# Sequence variants of an antibody Fv against a YjdM domain protein

The target was a bacterial Protein YjdM C-terminal domain-containing protein: MAVVDVNGVELQSGDNIVVIKDLKLKGSKNSVKQGTKAKIRLTKNENEVECKLDKLGTVVLKTEFIRKA

The starting Fv, with its heavy (H:) and light (L:) chains each numbered sequentially, was: VH: EVQLLESGGGLVQPGGSLRLSCAASGFTFSSYDMSWVRQAPGKGLEWVSSISDGGGTTYYADSVKGRFTISRDNSKNTLYLQMNSLRAEDTAVYYCARASGTSKPDRFAMGVWGQGTTVTVSS VL: QAVLTQPASLSASPGASASLTCTLRSGLNVGDYPIYWYQQKPGSPPQYLLRYYSDSSKQQGSGVPSRFSGSKDASANAGILLISGLQSEDEADYYCMIVHERLQVFGGGTKLTVL

Predicted starting complex, target first:
């Protein structure tokens, strides 16, 4: 199973990505701003990735909202 | 021999509906993402819609979103496009296409194409 | 402004090379996109030629001769399809495509004439 970014670029764990739009986190008042950079880890779900963000902990991002850096 | 054969095209009035079918043979249909691509007379290619190998994920061009529904029946090796609220600008040859491969970069490449079926939307 | 721009036509001689461009609009960076190329001969459906993201991430379509290759010109913000050793059967329309914001987007196509 291959995971791709918003533009079809293949992703691997350890890749750096950029968030491409402001995102509201489910169950939180916090958001992830467009332009936020993060290192990702793949999950078993081809449509999402995990990353650790300052002050937000581990979050799950949909691949449609990230671009490989 | 890998083959895709479209059917269901025809003449329809604006506001009408058509259902296109694409019969697949010669490969394991359920392993491949599938797409519809159209080409208006004398014009270039326009991607319309895609569906994942299991049918769980669908994508639509903005020009057809809310009007067209892509679906598949893996037990019948058949891809469908339900087209509602048709407009003159939907007039085109509609091609059925199979992904070039099963991993994601290859899933966006349309590696096998049918001969197309013609849809004409005219008063 | 169109997402992808291709010249409407290009002519080249048999045995020469043709370089077909696919320019991304201002605000997009060609380095961020795999570029997909298709050939369409009159009266026929398109055929997939190749995908080029980088020299380490590319794919030749099934049965496509190695004289077809992809590259990018970063200074022109363009994907490039190079056809070397041109043959008369290479006369066709050529389309580029990218995945942009989860949507597949084709260029307007280039008609290649082999004189």
């Amino acid at each position: 199973m291959a995971v791709v970014d918003v533009n079809g670029v293949e992703l691997q764990s350890g890749d750096n990505i950029v968030v491409i739009k402001d995102l509201k986190l489910k169950g939180s008042k916090n958001s992830v701003k467009q332009g936020t950079k993060a290192k990702i880890r793949l999950t078993k779900n081809e449509n999402e990735v995990e990353c650790k963000l300052d002050k937000l902990g581990t979050v799950v991002l949909k691949t449609e909202f990230i671009r490989k850096a | 021999e890998v083959q895709l054969l479209e059917s269901g095209g025809g003449l329809v009035q604006p506001g009408g509906s058509l259902r296109l079918s694409c019969a697949a043979s010669g490969f394991t249909f359920s392993s491949y993402d599938m797409s519809w691509v159209r080409q208006a007379p004398g014009k270039g290619l326009e991607w319309v819609s895609s569906i994942s190998d299991g049918g769980g994920t669908t994508y639509y061009a903005d020009s057809v979103k809310g009007r067209f529904t892509i679906s598949r029946d893996n037990s019948k090796n058949t891809l469908y496009l339900q087209m509602n609220s048709l407009r003159a600008e939907d007039t085109a040859v509609y091609y059925c296409a199979r992904a070039s491969g099963t991993s994601k970069p290859d899933r966006f490449a349309m590696g096998v194409w049918g001969q197309g079926t013609t849809v004409t939307v005219s008063s | 402004q169109a997402v992808l721009t291709q010249p409407a036509s290009l002519s080249a001689s048999p045995g020469a090379s043709a370089s077909l461009t696919c320019t991304l609009r201002s605000g997009l960076n060609v380095g961020d996109y795999p570029i997909y190329w298709y050939q369409q001969k009159p009266g026929s459906p398109p055929q997939y030629l190749l995908r080029y993201y980088s020299d380490s991430s590319k794919q030749q379509g099934s049965g496509v001769p190695s004289r077809f290759s992809g590259s990018k010109d970063a200074s022109a913000n363009a994907g490039i399809l190079l056809i070397s050793g041109l043959q008369s059967e290479d006369e066709a329309d050529y389309y580029c495509m990218i995945v942009h914001e989860r949507l597949q987007v084709f260029g307007g196509g280039t008609k290649l004439t082999v004189l």

Every structure and every effect of a mutation described here was predicted by computation rather than measured.

1. The H:Lys104Pro/H:Arg107Glu change decreased the binder's predicted affinity for the target. In the starting design, our baseline, these CDR-H3 residues both met target Glu46: the arginine formed a salt bridge with it, and the lysine lay against it, Ala2 and Val4. The variant could not be placed reliably and was dropped. Removing positive charge beside a glutamate may have hurt, as may constraining the loop with proline.

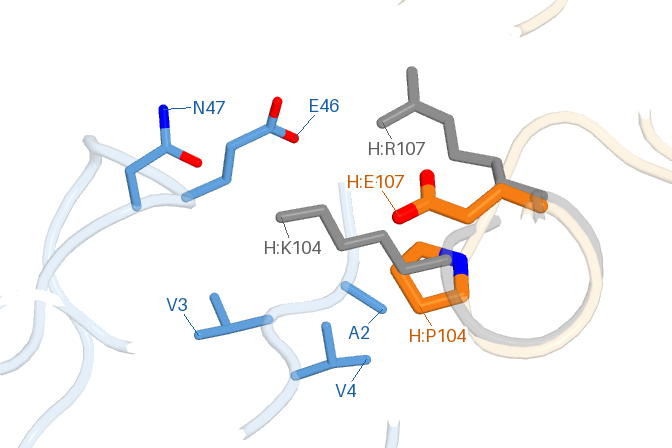
H:Lys104Pro/H:Arg107Glu, with old side chains in gray, new ones in orange, and target Ala2, Val4, Glu46 and Asn47 in blue. These views use one predicted model apiece and draw its polar contacts as dashes; some don't hold up in repeat predictions, and the text doesn't count them.

2. The L:His100Asp variant was predicted to bind less strongly, so the baseline stood. This CDR-L3 histidine had only grazed target Asn7, and the aspartate version gave no trustworthy complex. So faint a contact did not explain the loss.

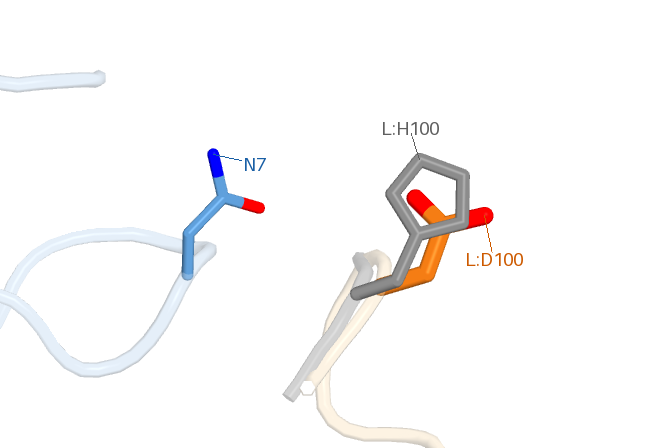
L:His100Asp beside target Asn7.

3. As I read the prediction, L:Asp32Thr was a loss for binding, and it was not kept. The CDR-L1 aspartate had rested against target Arg67 in a salt bridge. The variant's placement was uncertain, but a neutral threonine cannot supply that charge pairing, which was the likely cost.

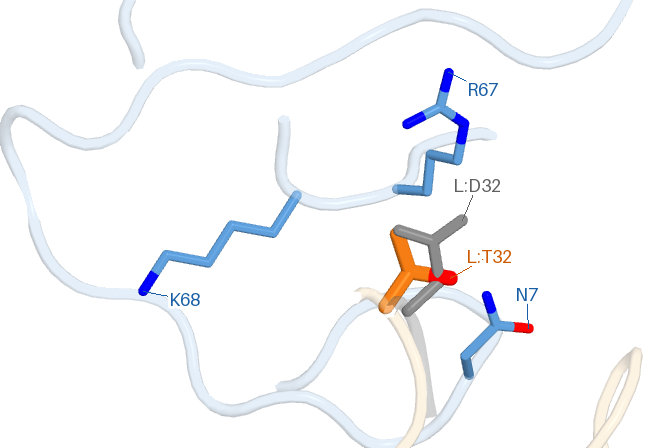
L:Asp32Thr with target Asn7, Arg67 and Lys68.

4. Versus the baseline, L:Tyr33Val/L:Arg102Gln was computed to bind worse and was set aside. The CDR-L1 tyrosine had leaned on target Asn7. The CDR-L3 arginine had touched target Val6 and Glu64, with a hydrogen bond from its main chain to that of Val6. Shorter side chains may have covered less of this surface, but without a dependable structure I could not blame either mutation.

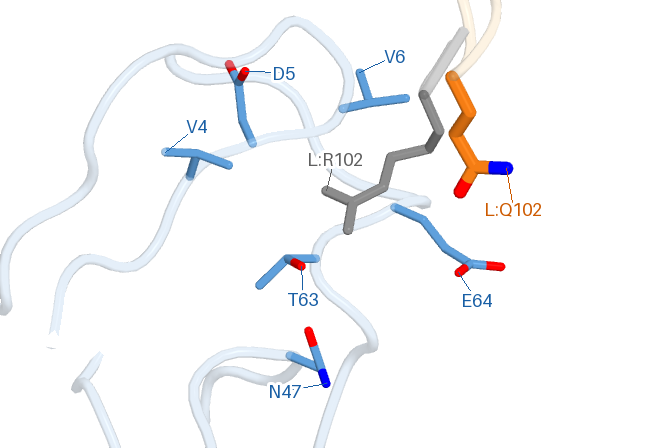
L:Arg102Gln near target Val6, Thr63 and Glu64.

5. The change was H:Arg107Gln/L:Pro34Asn, and the predicted hold on the target was far tighter. H:Gln107 gave up the salt bridge to target Glu46 and found no lasting partner, while H:Lys104 lost touch with target Ala2. In CDR-L1, proline had sat against target Gly8 and Val9; asparagine instead hydrogen-bonded to the Gly8 backbone. Proline has no hydrogen-bond donor, so this was a plausible source of gain, as was a freer loop, though neither mutation was tested alone. Both entered the baseline.

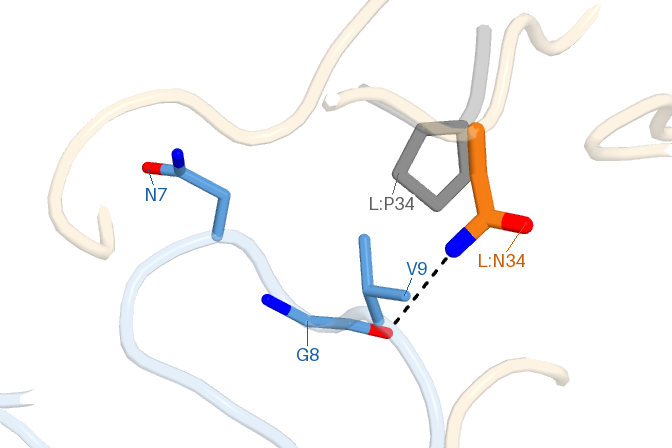
L:Pro34Asn alongside target Asn7, Gly8 and Val9.

6. With H:Lys104Met engineered in, the binder was modelled as a far looser partner, and the lysine stayed. It had lain against target Val4, whereas the methionine variant had no reliable binding position. Methionine is similarly long and flexible but uncharged, which suggested that the lysine's amino group mattered here, near target Glu46.

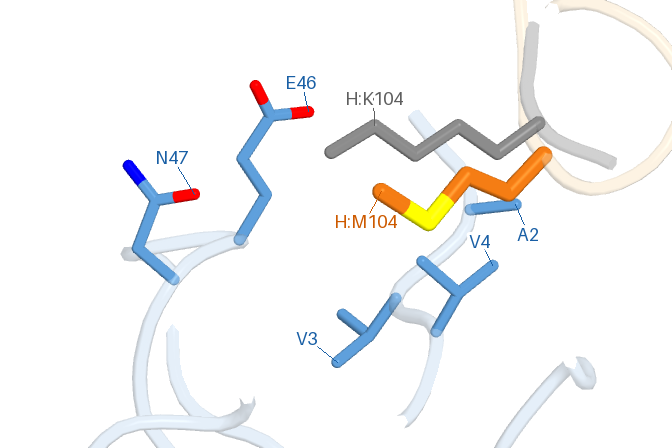
H:Lys104Met laid onto the earlier design's pose, with target Val4, Glu46 and Asn47.

7. Within CDR-H3, H:Pro105Leu increased the predicted affinity and joined the baseline. Proline had only skimmed target Val4, Gly8 and Glu10, while leucine settled against Glu10. Elsewhere, H:Lys104 gained contact with target Glu46, H:Phe108 left target Val4, and L:Arg102 lost a hydrogen bond to target Thr63. I inferred that a longer side chain, or release from proline's rigidity, outweighed those losses.

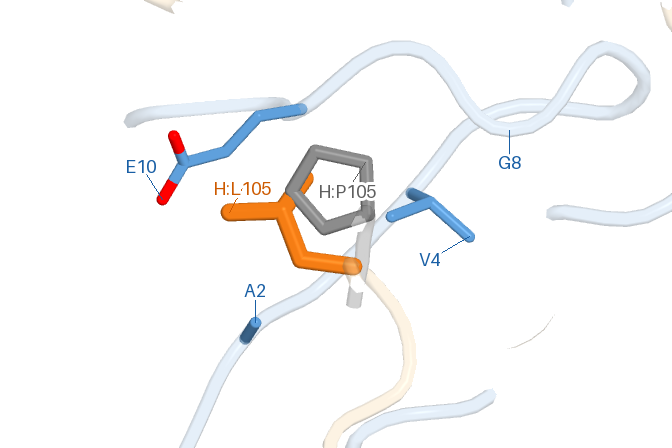
H:Pro105Leu among target Ala2, Val4, Gly8 and Glu10.

8. The L:Ser57Arg variant probably bound more strongly, going by the prediction, and became the baseline. The CDR-L2 serine had scarcely reached target Glu10. Arginine hydrogen-bonded to that residue's backbone, lay along target Gln12 and Lys68, and formed a salt bridge with target Asp15. Its reach apparently made up for bringing a positive charge close to Lys68. New contacts also joined H:Leu105 to target Ala2, L:Asn34 to target Val9, and L:Tyr53 to target Lys68.

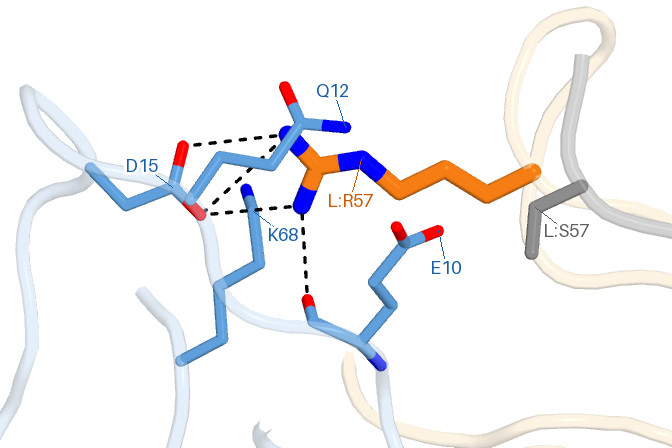
L:Ser57Arg with target Glu10, Gln12, Asp15 and Lys68.

9. The way I saw it, H:Leu105Arg was roughly a non-event for predicted binding, and leucine remained. Arginine preserved the contacts with target Ala2 and Glu10 and added a salt bridge to Glu10. A charge pair does not always repay the cost of shedding water and ordering a flexible side chain; the packing that both residues offered may have mattered more.

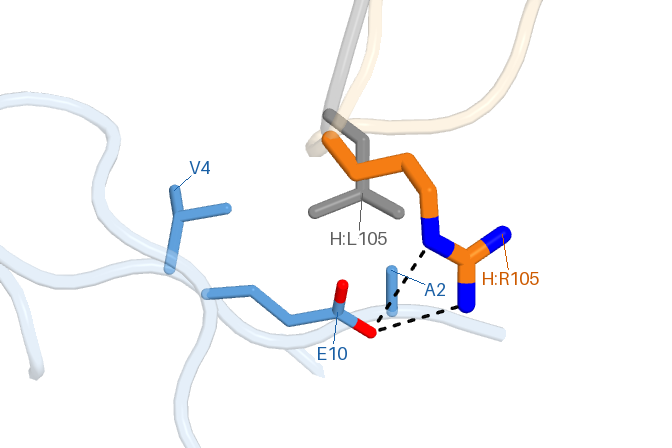
H:Leu105Arg beside target Ala2, Val4 and Glu10.

10. Compared with the baseline, L:Tyr33Ser bound worse in the prediction and was discarded. The tyrosine had covered target Asn7, whereas serine merely brushed target Val9. This single mutation suggested that CDR-L1 needed a large side chain here to reach Asn7.

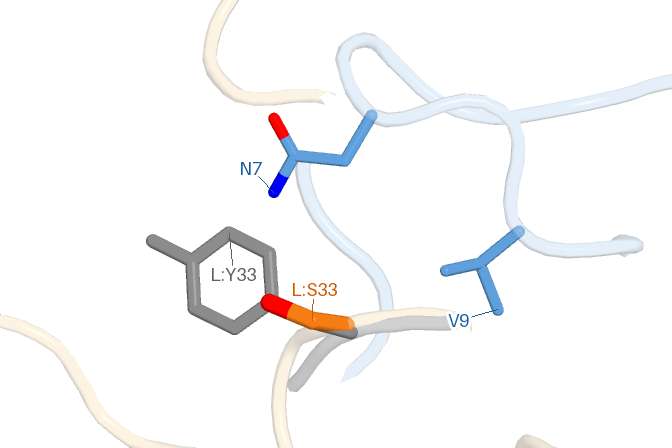
L:Tyr33Ser with target Asn7 and Val9.

11. Next came L:Asp32Pro/L:Arg57Leu, and the computed hold on the target was far looser. Proline lost the salt bridge to target Arg67, leaving glancing contacts with Asn7, Val9 and Lys68. Leucine touched target Glu10 but lacked arginine's hydrogen bond, its bridge to Asp15 and its contacts with Gln12 and Lys68. L:Asn34 also slipped off target Val9. Losing both charge pairings probably accounted for much of the drop, and the baseline stood.

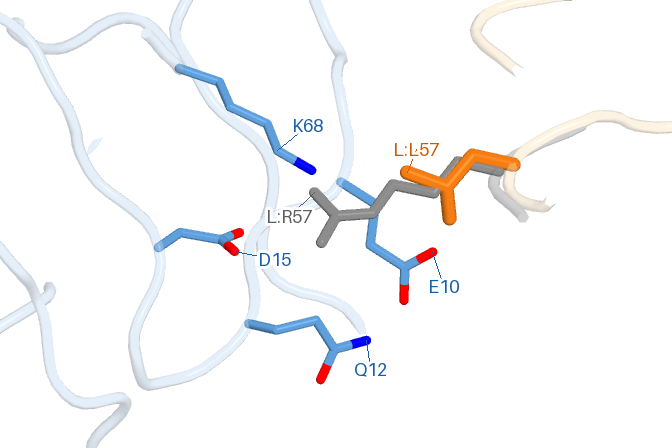
L:Arg57Leu near target Glu10, Gln12, Asp15 and Lys68.

12. With L:Glu101Asn built into CDR-L3, the binder was expected to be an essentially unchanged partner. Contact with target Val6 disappeared, but the hydrogen bond from this position's backbone to target Asn7 survived. A main-chain bond can tolerate different side chains, which may explain the indifference. The baseline kept glutamate.

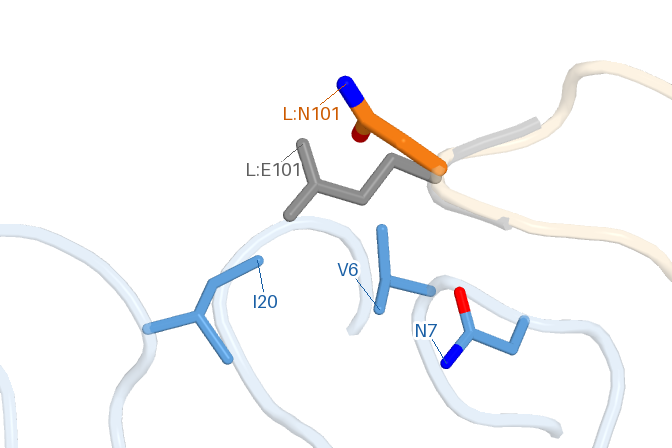
L:Glu101Asn alongside target Val6, Asn7 and Ile20.

13. Within CDR-L1, L:Leu28Phe/L:Asn34Thr did not appreciably alter the predicted affinity and was not carried forward. Neither residue at L:28 made a consistent target contact. Threonine lost asparagine's hydrogen bond to target Gly8 and only just reached Val9. Unless the phenylalanine compensated indirectly, that bond was dispensable, and a small polar residue at L:34 may have been enough.

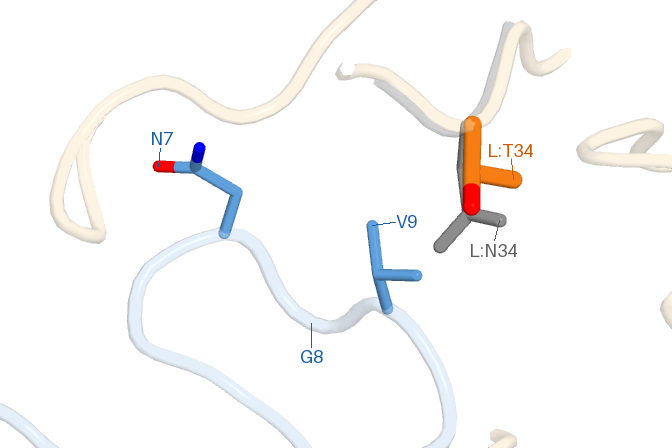
L:Asn34Thr with target Asn7, Gly8 and Val9.

14. The L:Tyr33Ser/L:Asn34Ile variant was predicted to bind much less strongly and was rejected. Serine lost the contact with target Asn7, and isoleucine stayed against target Val9 without bonding to Gly8. Farther away, L:Tyr53 and L:Arg57 left target Lys68, and the latter's bridge to target Asp15 broke, although H:Lys104 regained target Ala2. The serine alone had cost less, so isoleucine seemed to add to the damage, at least in this combination.

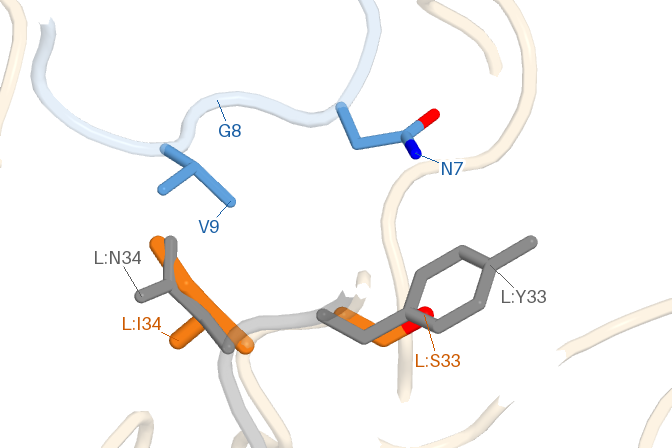
L:Tyr33Ser/L:Asn34Ile beside target Asn7, Gly8 and Val9.

15. To my eye, H:Lys104Met/L:Val99Tyr was a large loss for modelled binding, leaving the baseline in place. The lysine had lain across target Val4 and Glu46 and hydrogen-bonded to Asn47, while the CDR-L3 valine had met target Asn7. No convincing arrangement emerged for the variant. Since the methionine alone had been very costly in an earlier baseline, I could say little about the tyrosine.

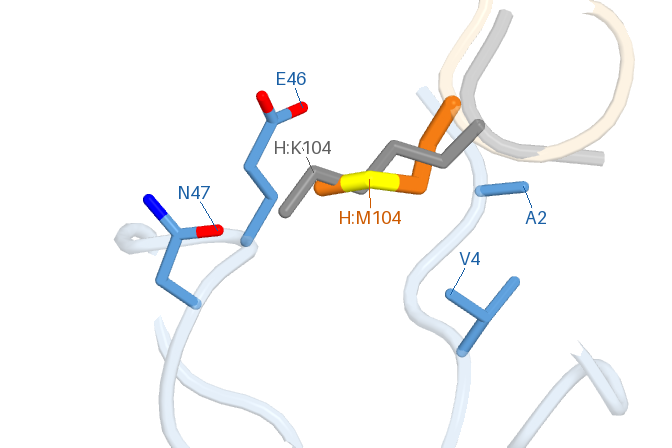
H:Lys104Met among target Ala2, Val4, Glu46 and Asn47.

16. Against the baseline, L:Asn34Phe/L:His100Asn was computed to bind far worse and went no further. Phenylalanine retained contact with target Val9 but not the hydrogen bond to Gly8, and L:100 stayed at the fringe of target Asn7. Threonine had managed without that bond, so I suspected the ring's hydrophobic bulk. However, replacing L:His100 had hurt before, and either mutation could have been responsible.

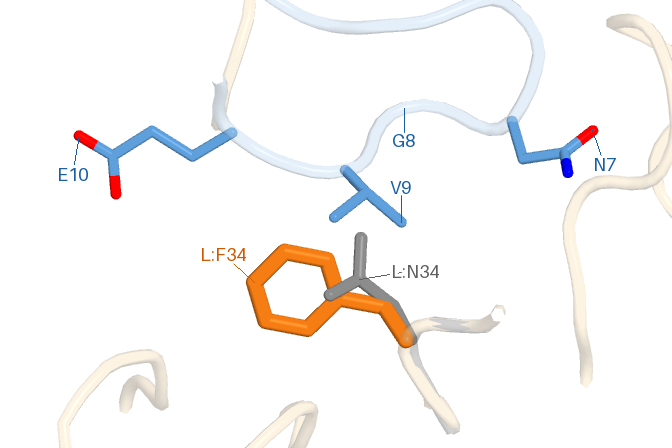
L:Asn34Phe near target Asn7, Gly8, Val9 and Glu10.

17. The mutations were H:Lys104Phe/L:Tyr33Met, and their predicted effect was a much looser hold. Phenylalanine lay against target Val4, Glu46 and Asn47, but offered neither a charge nor the hydrogen bond to Asn47. Methionine replaced tyrosine's firm contact on target Asn7 with light touches on Asn7 and Val9. This fitted the idea that packing alone was insufficient at H:104, though the two effects could not be separated. Neither mutation was kept.

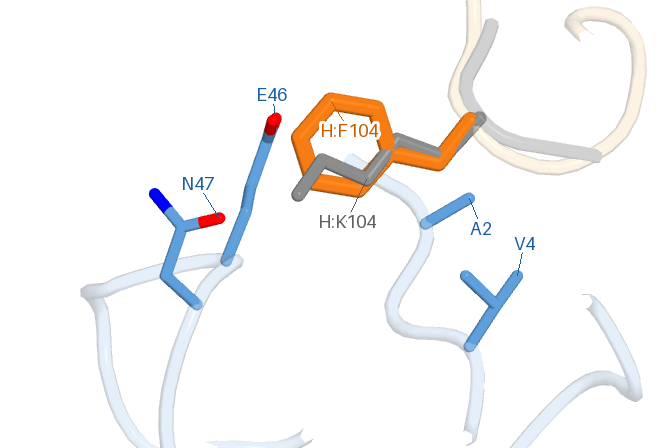
H:Lys104Phe with target Ala2, Val4, Glu46 and Asn47.

18. Once H:Lys104Gly/L:Asp32Gly was introduced, the target was predicted to find the binder a far looser partner. H:Gly104 gave up target Val4, Glu46 and Asn47 for marginal contact with Met1 and Ala2. L:Gly32 lost the bridge to target Arg67 and hardly met Val9. L:Asn34 also parted from target Val9, as did L:Tyr53 and L:Arg57 from target Lys68. The glycines probably removed anchors and loosened their loops, and the baseline was retained.

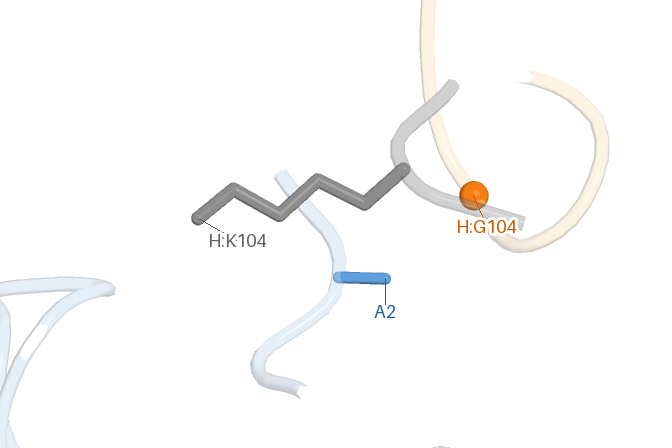
H:Lys104Gly near target Ala2, with the old binder laid onto the new pose.

The best-ranked design was variant 8, which carried H:Pro105Leu/H:Arg107Gln/L:Pro34Asn/L:Ser57Arg. It was predicted to bind far better than the start, and its interface was modelled with confidence. Its sequence was: VH: EVQLLESGGGLVQPGGSLRLSCAASGFTFSSYDMSWVRQAPGKGLEWVSSISDGGGTTYYADSVKGRFTISRDNSKNTLYLQMNSLRAEDTAVYYCARASGTSKLDQFAMGVWGQGTTVTVSS VL: QAVLTQPASLSASPGASASLTCTLRSGLNVGDYNIYWYQQKPGSPPQYLLRYYSDSRKQQGSGVPSRFSGSKDASANAGILLISGLQSEDEADYYCMIVHERLQVFGGGTKLTVL

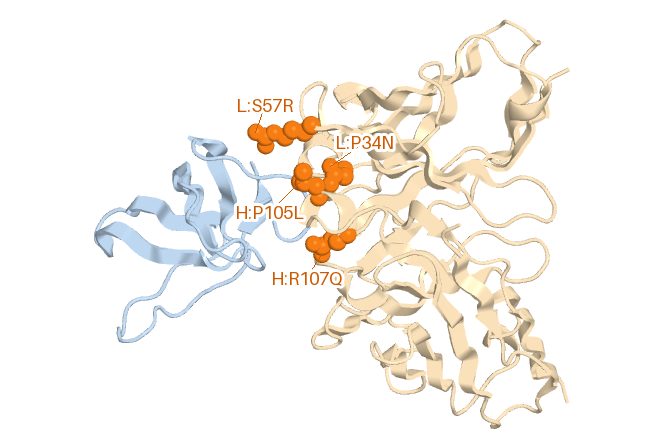
The whole final complex, with the target in pale blue, the binder in pale orange, and side chains that differ from the start as orange spheres.

So what did this target want from a binder? The predictions favored well-placed charges: lysine at H:104 against target Val4, Glu46 and Asn47, aspartate at L:32 opposite target Arg67, and arginine at L:57 reaching target Asp15 and the Glu10 backbone. Along the target loop from Val6 to Glu10, they favored a large tyrosine at L:33, a small polar residue such as asparagine or perhaps threonine at L:34, and a side chain with the reach of leucine or arginine at H:105. L:101 and L:102 held that same loop through their backbones, and L:101 accepted asparagine as readily as glutamate.

The predictions argued against neutralizing H:104 or L:32, shrinking L:33, or placing aspartate at L:100. Bulky hydrophobic residues at L:34 and leucine at L:57 also fared poorly, though only paired mutations tested them. Nor did they reward every salt bridge: the one added at H:105 brought no clear gain in predicted binding, and the best design did without the one at H:107.